Computed binder variants against an azoreductase from Enterobacteriaceae

The target is an azoreductase type 1 family protein from Enterobacteriaceae; the sequence used may be one domain of it. Enzymes of this family typically use a flavin cofactor to reduce azo bonds. The binder is a helical minibinder of 84 residues. Both the structures and the binding outcomes below are computational estimates drawn from predicted interfaces, and none has been measured.

Target sequence: MKILHIDSSPMLKHSSSRKLSQALVEALCQRFAQATIFHRDVGLTPPPHLREETFLALCGKAECENAQIQQEVNDIHAAIDELASCDVLIIGAPMINHSVSSGLKTWIDQVCQAGLTFRFTSAGAVGLLTDKPTFIVSTRGGIYCG

Starting binder sequence: MSEFEKKVFELLKRLEELKKEILALAKSEKEKELYKVLYEFSKKGFEEAVKKRDEKGMEMYVNMLAISLGHIKELEEIEKEYQQ

The predicted pose of the binder on its target:
Amino acid sequence: MKILHIDSSPMLKHSSSRKLSQALVEALCQRFAQATIFHRDVGLTPPPHLREETFLALCGKAECENAQIQQEVNDIHAAIDELASCDVLIIGAPMINHSVSSGLKTWIDQVCQAGLTFRFTSAGAVGLLTDKPTFIVSTRGGIYCG
Amino acid sequence: MSEFEKKVFELLKRLEELKKEILALAKSEKEKELYKVLYEFSKKGFEEAVKKRDEKGMEMYVNMLAISLGHIKELEEIEKEYQQ
């Protein structure tokens, strides 16, 4: 069993979503001793916003103009590949006013090339079209910093 | 019964209904064990929130299971379309 664990909180030690999603991953590992964990932190290391040059290169409608665009394409392919290879997706998703972190939103935009649809609603409910069971640890973190 | 106790009973009833629904969707013993872990994790967190009188935490754990159930139902609907 391959588990992809996404952390998306912009905070580290004050993040309830990081603690809870990690605890769920650990509970899964206790039940499934052969589980392999792949971890991606889009909160502390947010992917770059998907720009037109990168999108056109991904679609094959333009060549990569420079090394930065090539790196962005390579990183997006890696994110798609790791999502495609996993059996279970666990997302730590702190929510403020029914919004996800910018890092999580950008990661979703990048992997949408794999045919995913991902939404958050006012109730915190999520409509996600994936070929994998997806467990979302959604917390109302205190992102209000006064 | 107090308003808090009424909320605990309502949310607990919903949590147990969600357990029945998610386990019914398991297509293998491995999937059944996977969904049991999610339920047990949610139930433990709910119980801890009740002890702390944390109503937002109580709702959060119930909603975590409800959201996951929604995703599993969508997967099943897609699979049925491809098996036609």

The site on the target combines a helix face (L20, A23, L24, A27, L28, R31) with neighbouring strands (among them V88, I90 and T134 to T139) and loop residues such as M1, F32, D131 and P133. It is largely nonpolar, with the positive charge of R31 at one side. In the starting design, helix 2 of the binder supplies most of the contacts. Binder L34 meets target F32, V88, P133 and F135; binder L38 and F41 cover the target helix around L24; and binder E33 and E40 form salt bridges with target R31. Helix 3 reaches L20 and the strand residues I136, V137 and T139. This design is the incumbent at the outset.

The first variant carries two swaps, L34K in helix 2 and S68R in helix 3. Predicted binding of this binder to the target, given both, drops sharply. In the incumbent, L34 sits among target F32, V88, P133 and F135, while S68 makes only marginal contact with the strand. The variant yields no reliable modelled pose, so its new contacts cannot be read. Placing a charge among nonpolar residues probably contributes, but the two swaps are not separated here. The starting design remains the incumbent.

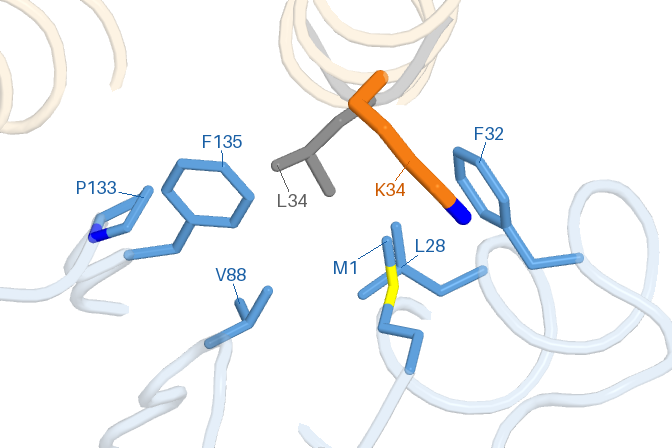
Close-up of L34K laid onto the earlier design's pose, with the old side chain gray, the new one orange and target residues M1, L28, F32, V88, P133 and F135 blue. These views use one predicted model apiece and draw its polar contacts as dashes; some don't hold up in repeat predictions, and the text doesn't count them.

The next variant makes the swap Y61F in helix 3. Predicted binding with Y61F holds at the incumbent's level. Y61 rests against target L20, and F61 does the same. The swap removes a hydroxyl but keeps the aromatic ring, which may be why the contact with leucine survives. The incumbent is unchanged.

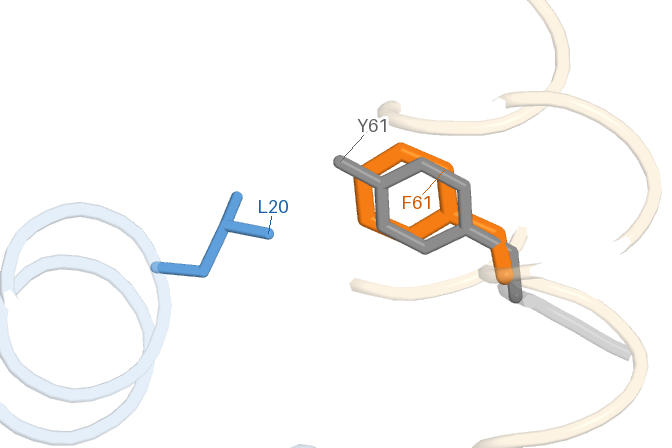
Close-up of Y61F beside target residue L20.

L34R, tested alone, is likely, relative to the incumbent, strongly detrimental to binding the target. The leucine's nonpolar contacts with target F32, V88, P133 and F135 have no dependable replacement, because the model again settles on no trustworthy pose. Arginine is long and positively charged, and the likely reason for the loss is that these nonpolar surroundings suit a charge poorly. The incumbent stays.

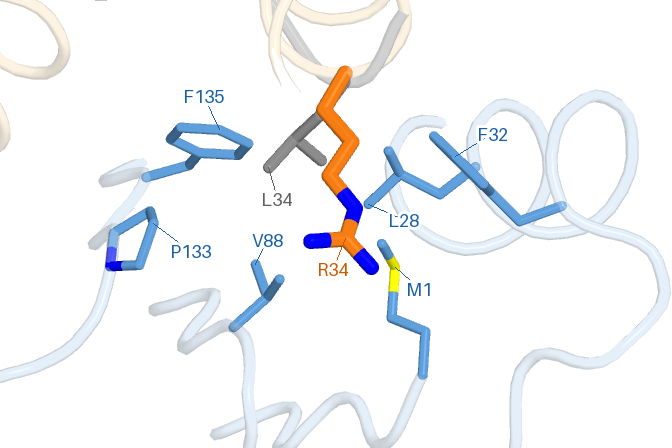
Close-up of L34R laid onto the earlier design's pose, with target residues M1, L28, F32, V88, P133 and F135.

The following variant carries E74I in helix 4. With E74I in place, the target is predicted to be engaged worse than by the incumbent. Neither the glutamate nor the isoleucine keeps a lasting contact with the target, although the modelled pose shifts. The contacts therefore do not explain the decline, and the swap is not carried forward.

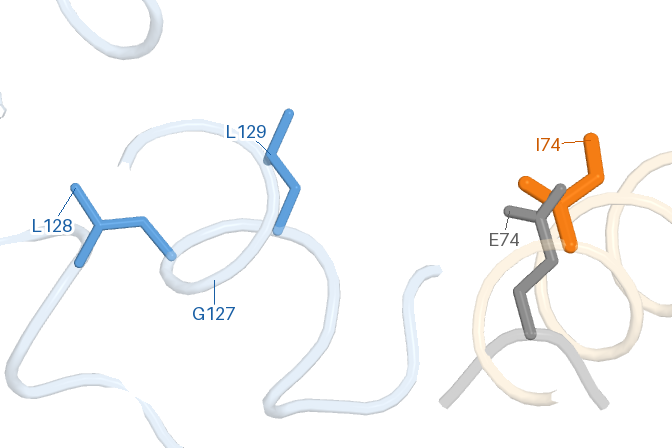
Close-up of E74I with target residues G127, L128 and L129.

M60Y changes a helix 3 residue. Predicted binding of this binder to the target, given M60Y, drops by a large margin. M60 touches target L20 and T139. Y60 keeps both, adds S138 and R140, and hydrogen-bonds to the backbone of S138. The pose moves, however, and binder I67 loses target I136. The larger, more polar side chain may fit only by displacing its surroundings, so a richer local contact list does not ensure a better prediction. The incumbent stands.

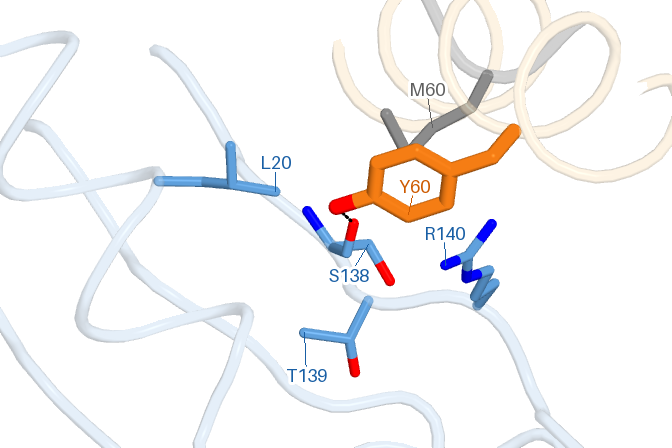
Close-up of M60Y with target residues L20, S138, T139 and R140.

The next variant pairs L34Q in helix 2 with E74K in helix 4. Predicted binding with the pair worsens greatly. Glutamine is uncharged but polar, and it takes the place of a leucine surrounded by target F32, V88, P133 and F135; E74 has no lasting target contact to lose. No reliable pose emerges. Loss of nonpolar character at position 34 is a plausible cause, though E74K could share in it. The incumbent is retained.

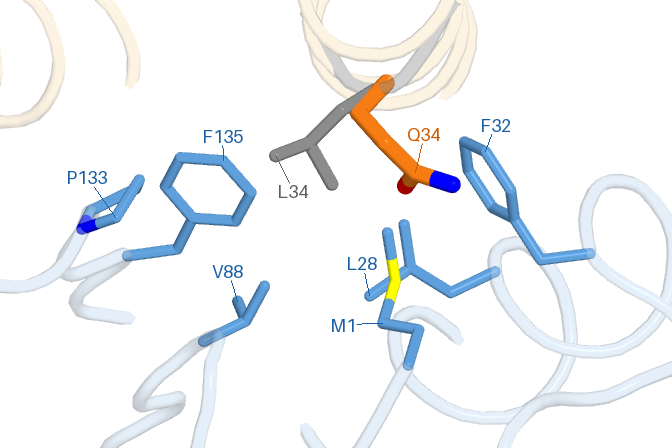
Close-up of L34Q laid onto the earlier design's pose, with target residues M1, L28, F32, V88, P133 and F135.

Another double variant joins L38Y in helix 2 with H71S in the loop before helix 4. The pair is likely, relative to the incumbent, beneficial for binding the target. Y38 keeps target F135 but loses L24. S71 gives up T134 and I136, and instead touches L128 and hydrogen-bonds to its backbone. Elsewhere, binder I78 gains L129 while M60 loses L20. The small polar serine may suit the strand backbone, but the contacts cannot divide the benefit between the swaps. This variant becomes the incumbent, with Y38 and S71 carried forward.

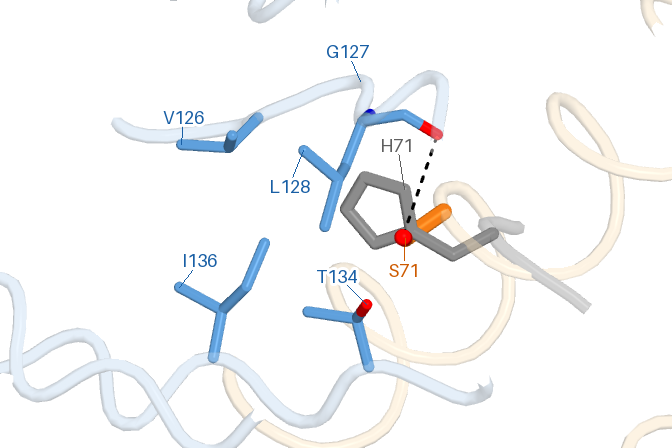
Close-up of H71S with target residues V126, G127, L128, T134 and I136.

Y61F is now repeated in the new background. With Y61F in place, the target is predicted to be engaged worse than by the incumbent. Position 61 itself still rests on target L20. The changes lie elsewhere: binder S68 loses F135, S71 loses its packing on L128, and L75 loses D131, while E31 gains P133 and L34 gains M1. The unchanged contact at L20 does not explain the decline, and the same swap was level in the earlier background. Y61 is kept.

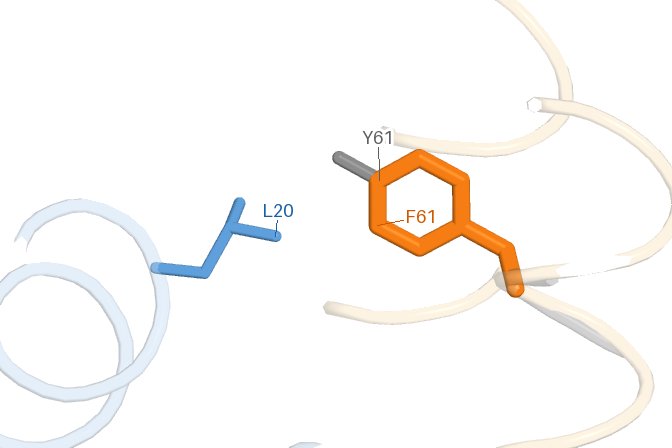
Close-up of Y61F in the new background, with target residue L20.

A further variant carries E33K and F41L, both in helix 2. Predicted binding of this binder to the target, given the two swaps, drops steeply. E33 forms a salt bridge with target R31 and touches F32; F41 covers L20, A23 and L24. Lysine would put a positive charge near the positive R31, and leucine has no aromatic ring. Either change could hurt, but the variant has no reliable pose and does not isolate them. The incumbent remains.

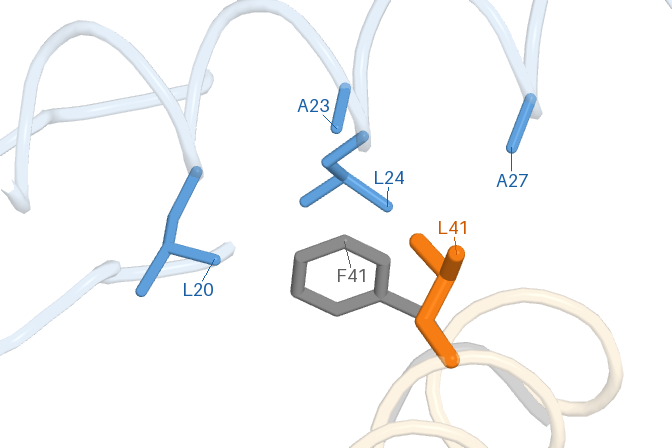
Close-up of F41L laid onto the earlier design's pose, with target residues L20, A23, L24 and A27.

I67S, in helix 3, comes next. Predicted binding with I67S worsens. I67 contacts target A125 and I136, whereas S67 holds no steady contact. The pose shifts, and the modelled hydrogen bond from binder S71 to the backbone of L128 disappears, as does the contact between binder K30 and target M1. A small polar side chain probably cannot replace isoleucine's nonpolar cover in this background. I67 stays.

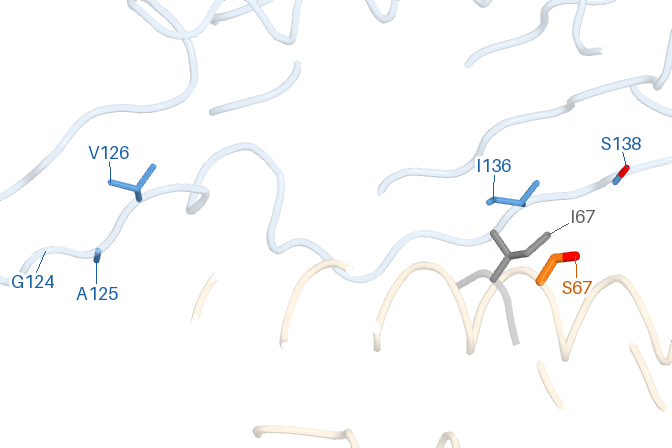
Close-up of I67S with target residues G124, A125, V126, I136 and S138.

I72V, in helix 4, removes one carbon from a nonpolar side chain. I72V is likely, relative to the incumbent, beneficial for binding the target. The contacts offer no clear reason: I72 only grazes target T134, V72 has no steady contact, and S71 loses its hydrogen bond to the L128 backbone. Binder E31 gains P133, while L34 exchanges P133 for M1. The variant becomes the incumbent, and V72 is carried forward.

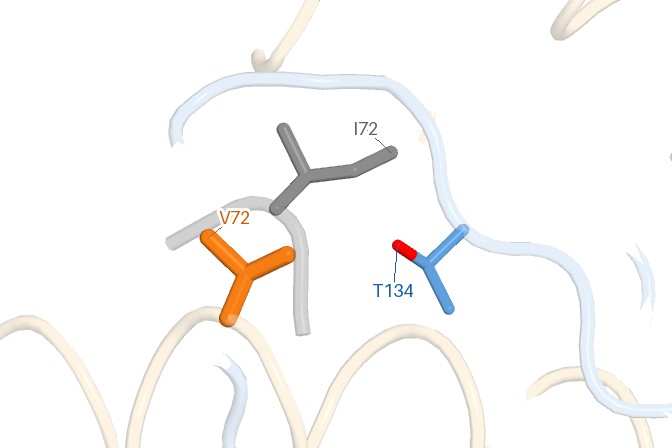
Close-up of I72V with target residue T134.

The next variant combines E31V and E33D in helix 2. With both in place, the target is predicted to be engaged far worse than by the incumbent. Yet V31 still touches target P133, and D33 still pairs with R31 and meets F32. The contacts leave the size of this loss unexplained, and neither swap can be singled out. Both glutamates remain.

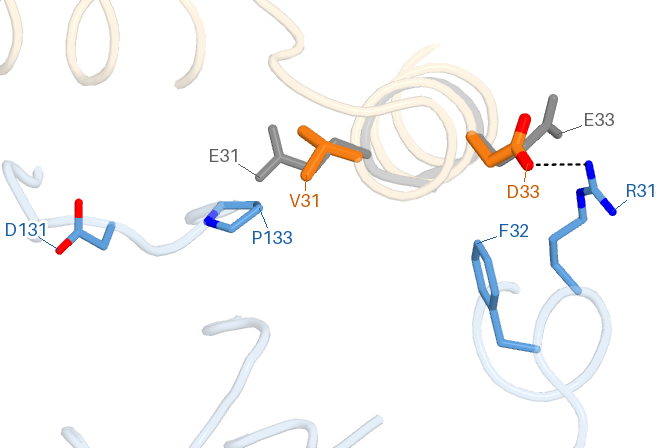
Close-up of E33D and E31V with target residues R31, F32, D131 and P133.

L34V keeps position 34 nonpolar. Predicted binding of this binder to the target, given L34V, drops severely. L34 now contacts target M1, F32, V88 and F135, and the valine variant gives no reliable pose. Valine is smaller than leucine, so it may fill this space too poorly; nonpolar character alone appears insufficient. L34 is retained.

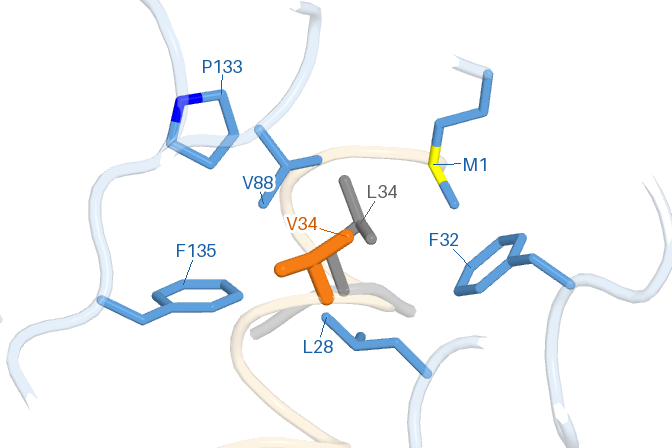
Close-up of L34V laid onto the earlier design's pose, with target residues M1, L28, F32, V88, P133 and F135.

S68T, in helix 3, retains a hydroxyl and adds a methyl group. Predicted binding with S68T worsens. S68 hydrogen-bonds to the backbone of target I136; T68 loses that bond and makes only marginal contact with T134, F135 and I136. The pose shifts, and binder E79 gains a hydrogen bond to T130. The added bulk may be what disturbs the serine's position. The incumbent holds.

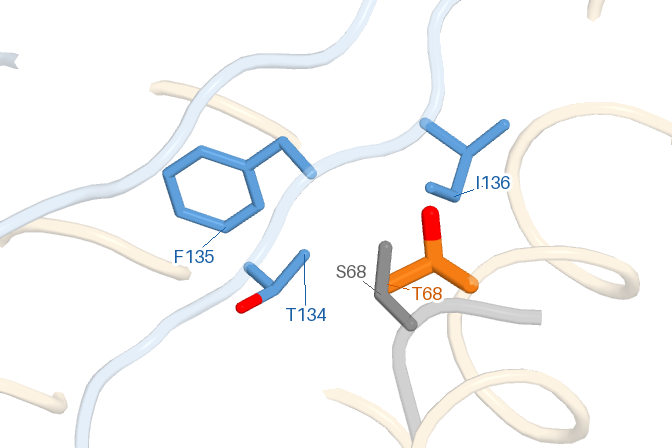
Close-up of S68T with target residues T134, F135 and I136.

M64Y places an aromatic residue in the middle of helix 3. M64Y is likely, relative to the incumbent, detrimental to binding the target. Y64 keeps target V137, adds S138 and hydrogen-bonds to its backbone. Elsewhere, M60 loses T139, and the hydrogen bond from S68 moves from the I136 backbone to that of T134. Binder E40 even gains a salt bridge with R31, so the contacts do not clearly account for the decline. M64 stays.

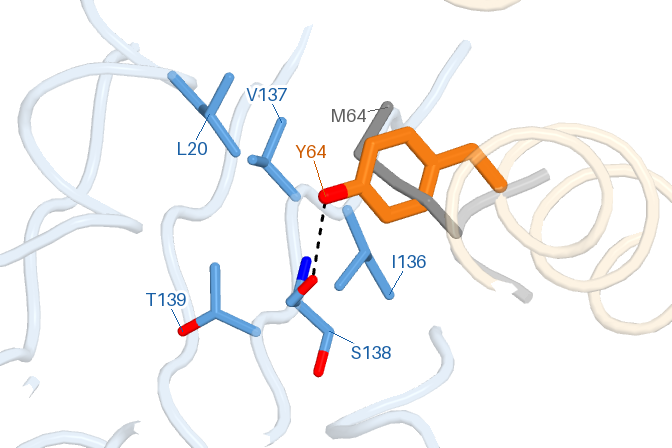
Close-up of M64Y with target residues L20, I136, V137, S138 and T139.

Y38F revisits helix 2. With Y38F in place, the target is predicted to be engaged better than by the incumbent. Y38 touches target L24 and F135 and hydrogen-bonds to the I136 backbone. F38 gives up that bond but keeps both packing contacts and adds V88, I90, P133 and T134. Losing the hydroxyl probably suits these mostly nonpolar surroundings. Binder E40 also gains its salt bridge with R31, and F41 gains F135. This variant becomes the incumbent, with F38 carried forward.

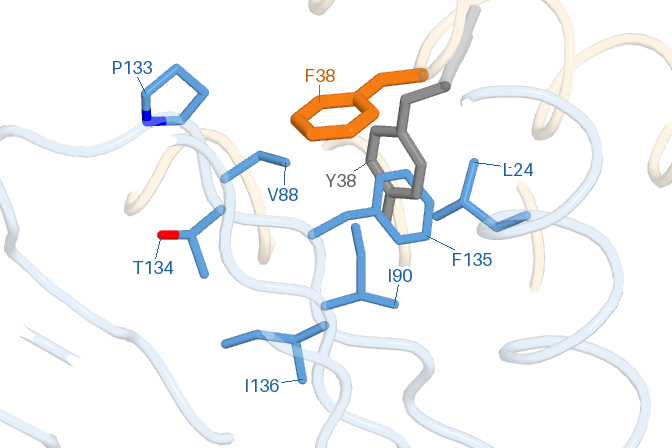
Close-up of Y38F with target residues L24, V88, I90, P133, T134, F135 and I136.

I67S is then retried in this background. Predicted binding of this binder to the target, given I67S, stays level. Here S67 keeps target I136 and hydrogen-bonds to its backbone, although binder Y61 loses L20 and S68 loses F135. The new hydrogen bond may offset the lost nonpolar surface, which the earlier serine variant did not manage. The incumbent is unchanged.

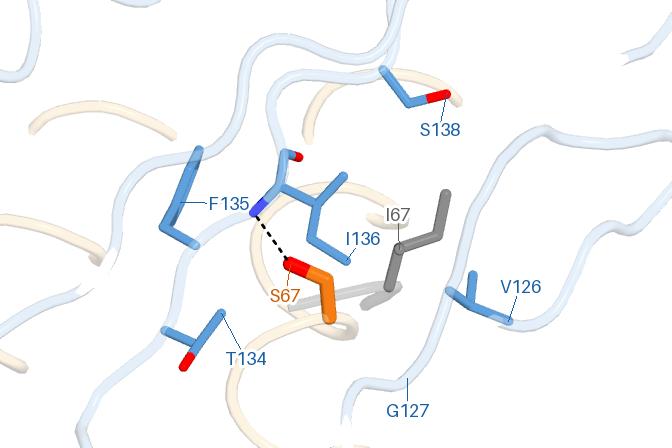
Close-up of I67S in the later background, with target residues V126, G127, T134, F135, I136 and S138.

The overall best design is therefore the Y38F variant, which differs from the start by L38F, H71S and I72V. Its binding is predicted to be far better than that of the starting design, and its modelled interface is confident.

Best binder sequence: MSEFEKKVFELLKRLEELKKEILALAKSEKEKELYKVFYEFSKKGFEEAVKKRDEKGMEMYVNMLAISLGSVKELEEIEKEYQQ

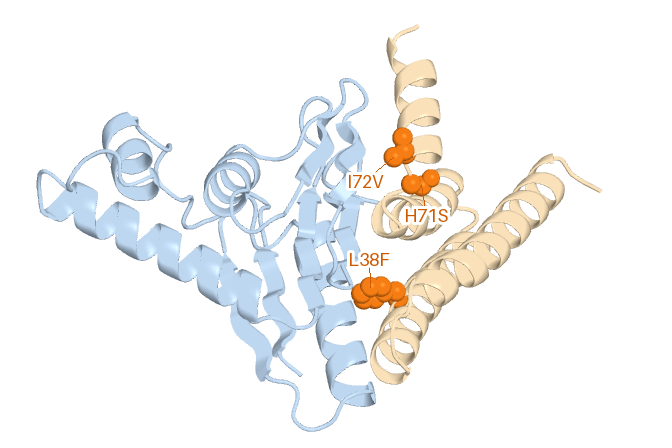
The whole final complex, with the target pale blue, the binder pale orange and the side chains that differ from the start as orange spheres.

For this target, the predictions favor a nonpolar helix 2 bordered by negative charge. Position 34 is the most clearly defined: leucine is preferred, and arginine or valine alone is predicted to be very costly, with lysine and glutamine pointing the same way in paired variants. Position 38 favors phenylalanine over tyrosine, among target L24, V88, I90, P133 and F135. F41 covers the target helix, while E33 and E40 answer the positive R31; replacing F41 or E33 is best avoided, though those swaps were tested only in pairs. On helix 3, methionine is favored over tyrosine at positions 60 and 64, and serine over threonine at 68, where a small hydroxyl side chain can reach the strand backbone. Positions 61 and 67 depend on background: Y61F and I67S are each level in one and worse in another. S71 and V72 belong to the best design, but the benefit of S71 is not isolated from its partner swap, and that of V72 is not explained by contacts. Above all, the predictions advise against polar or shortened side chains at position 34, and against judging a swap by its number of new contacts alone.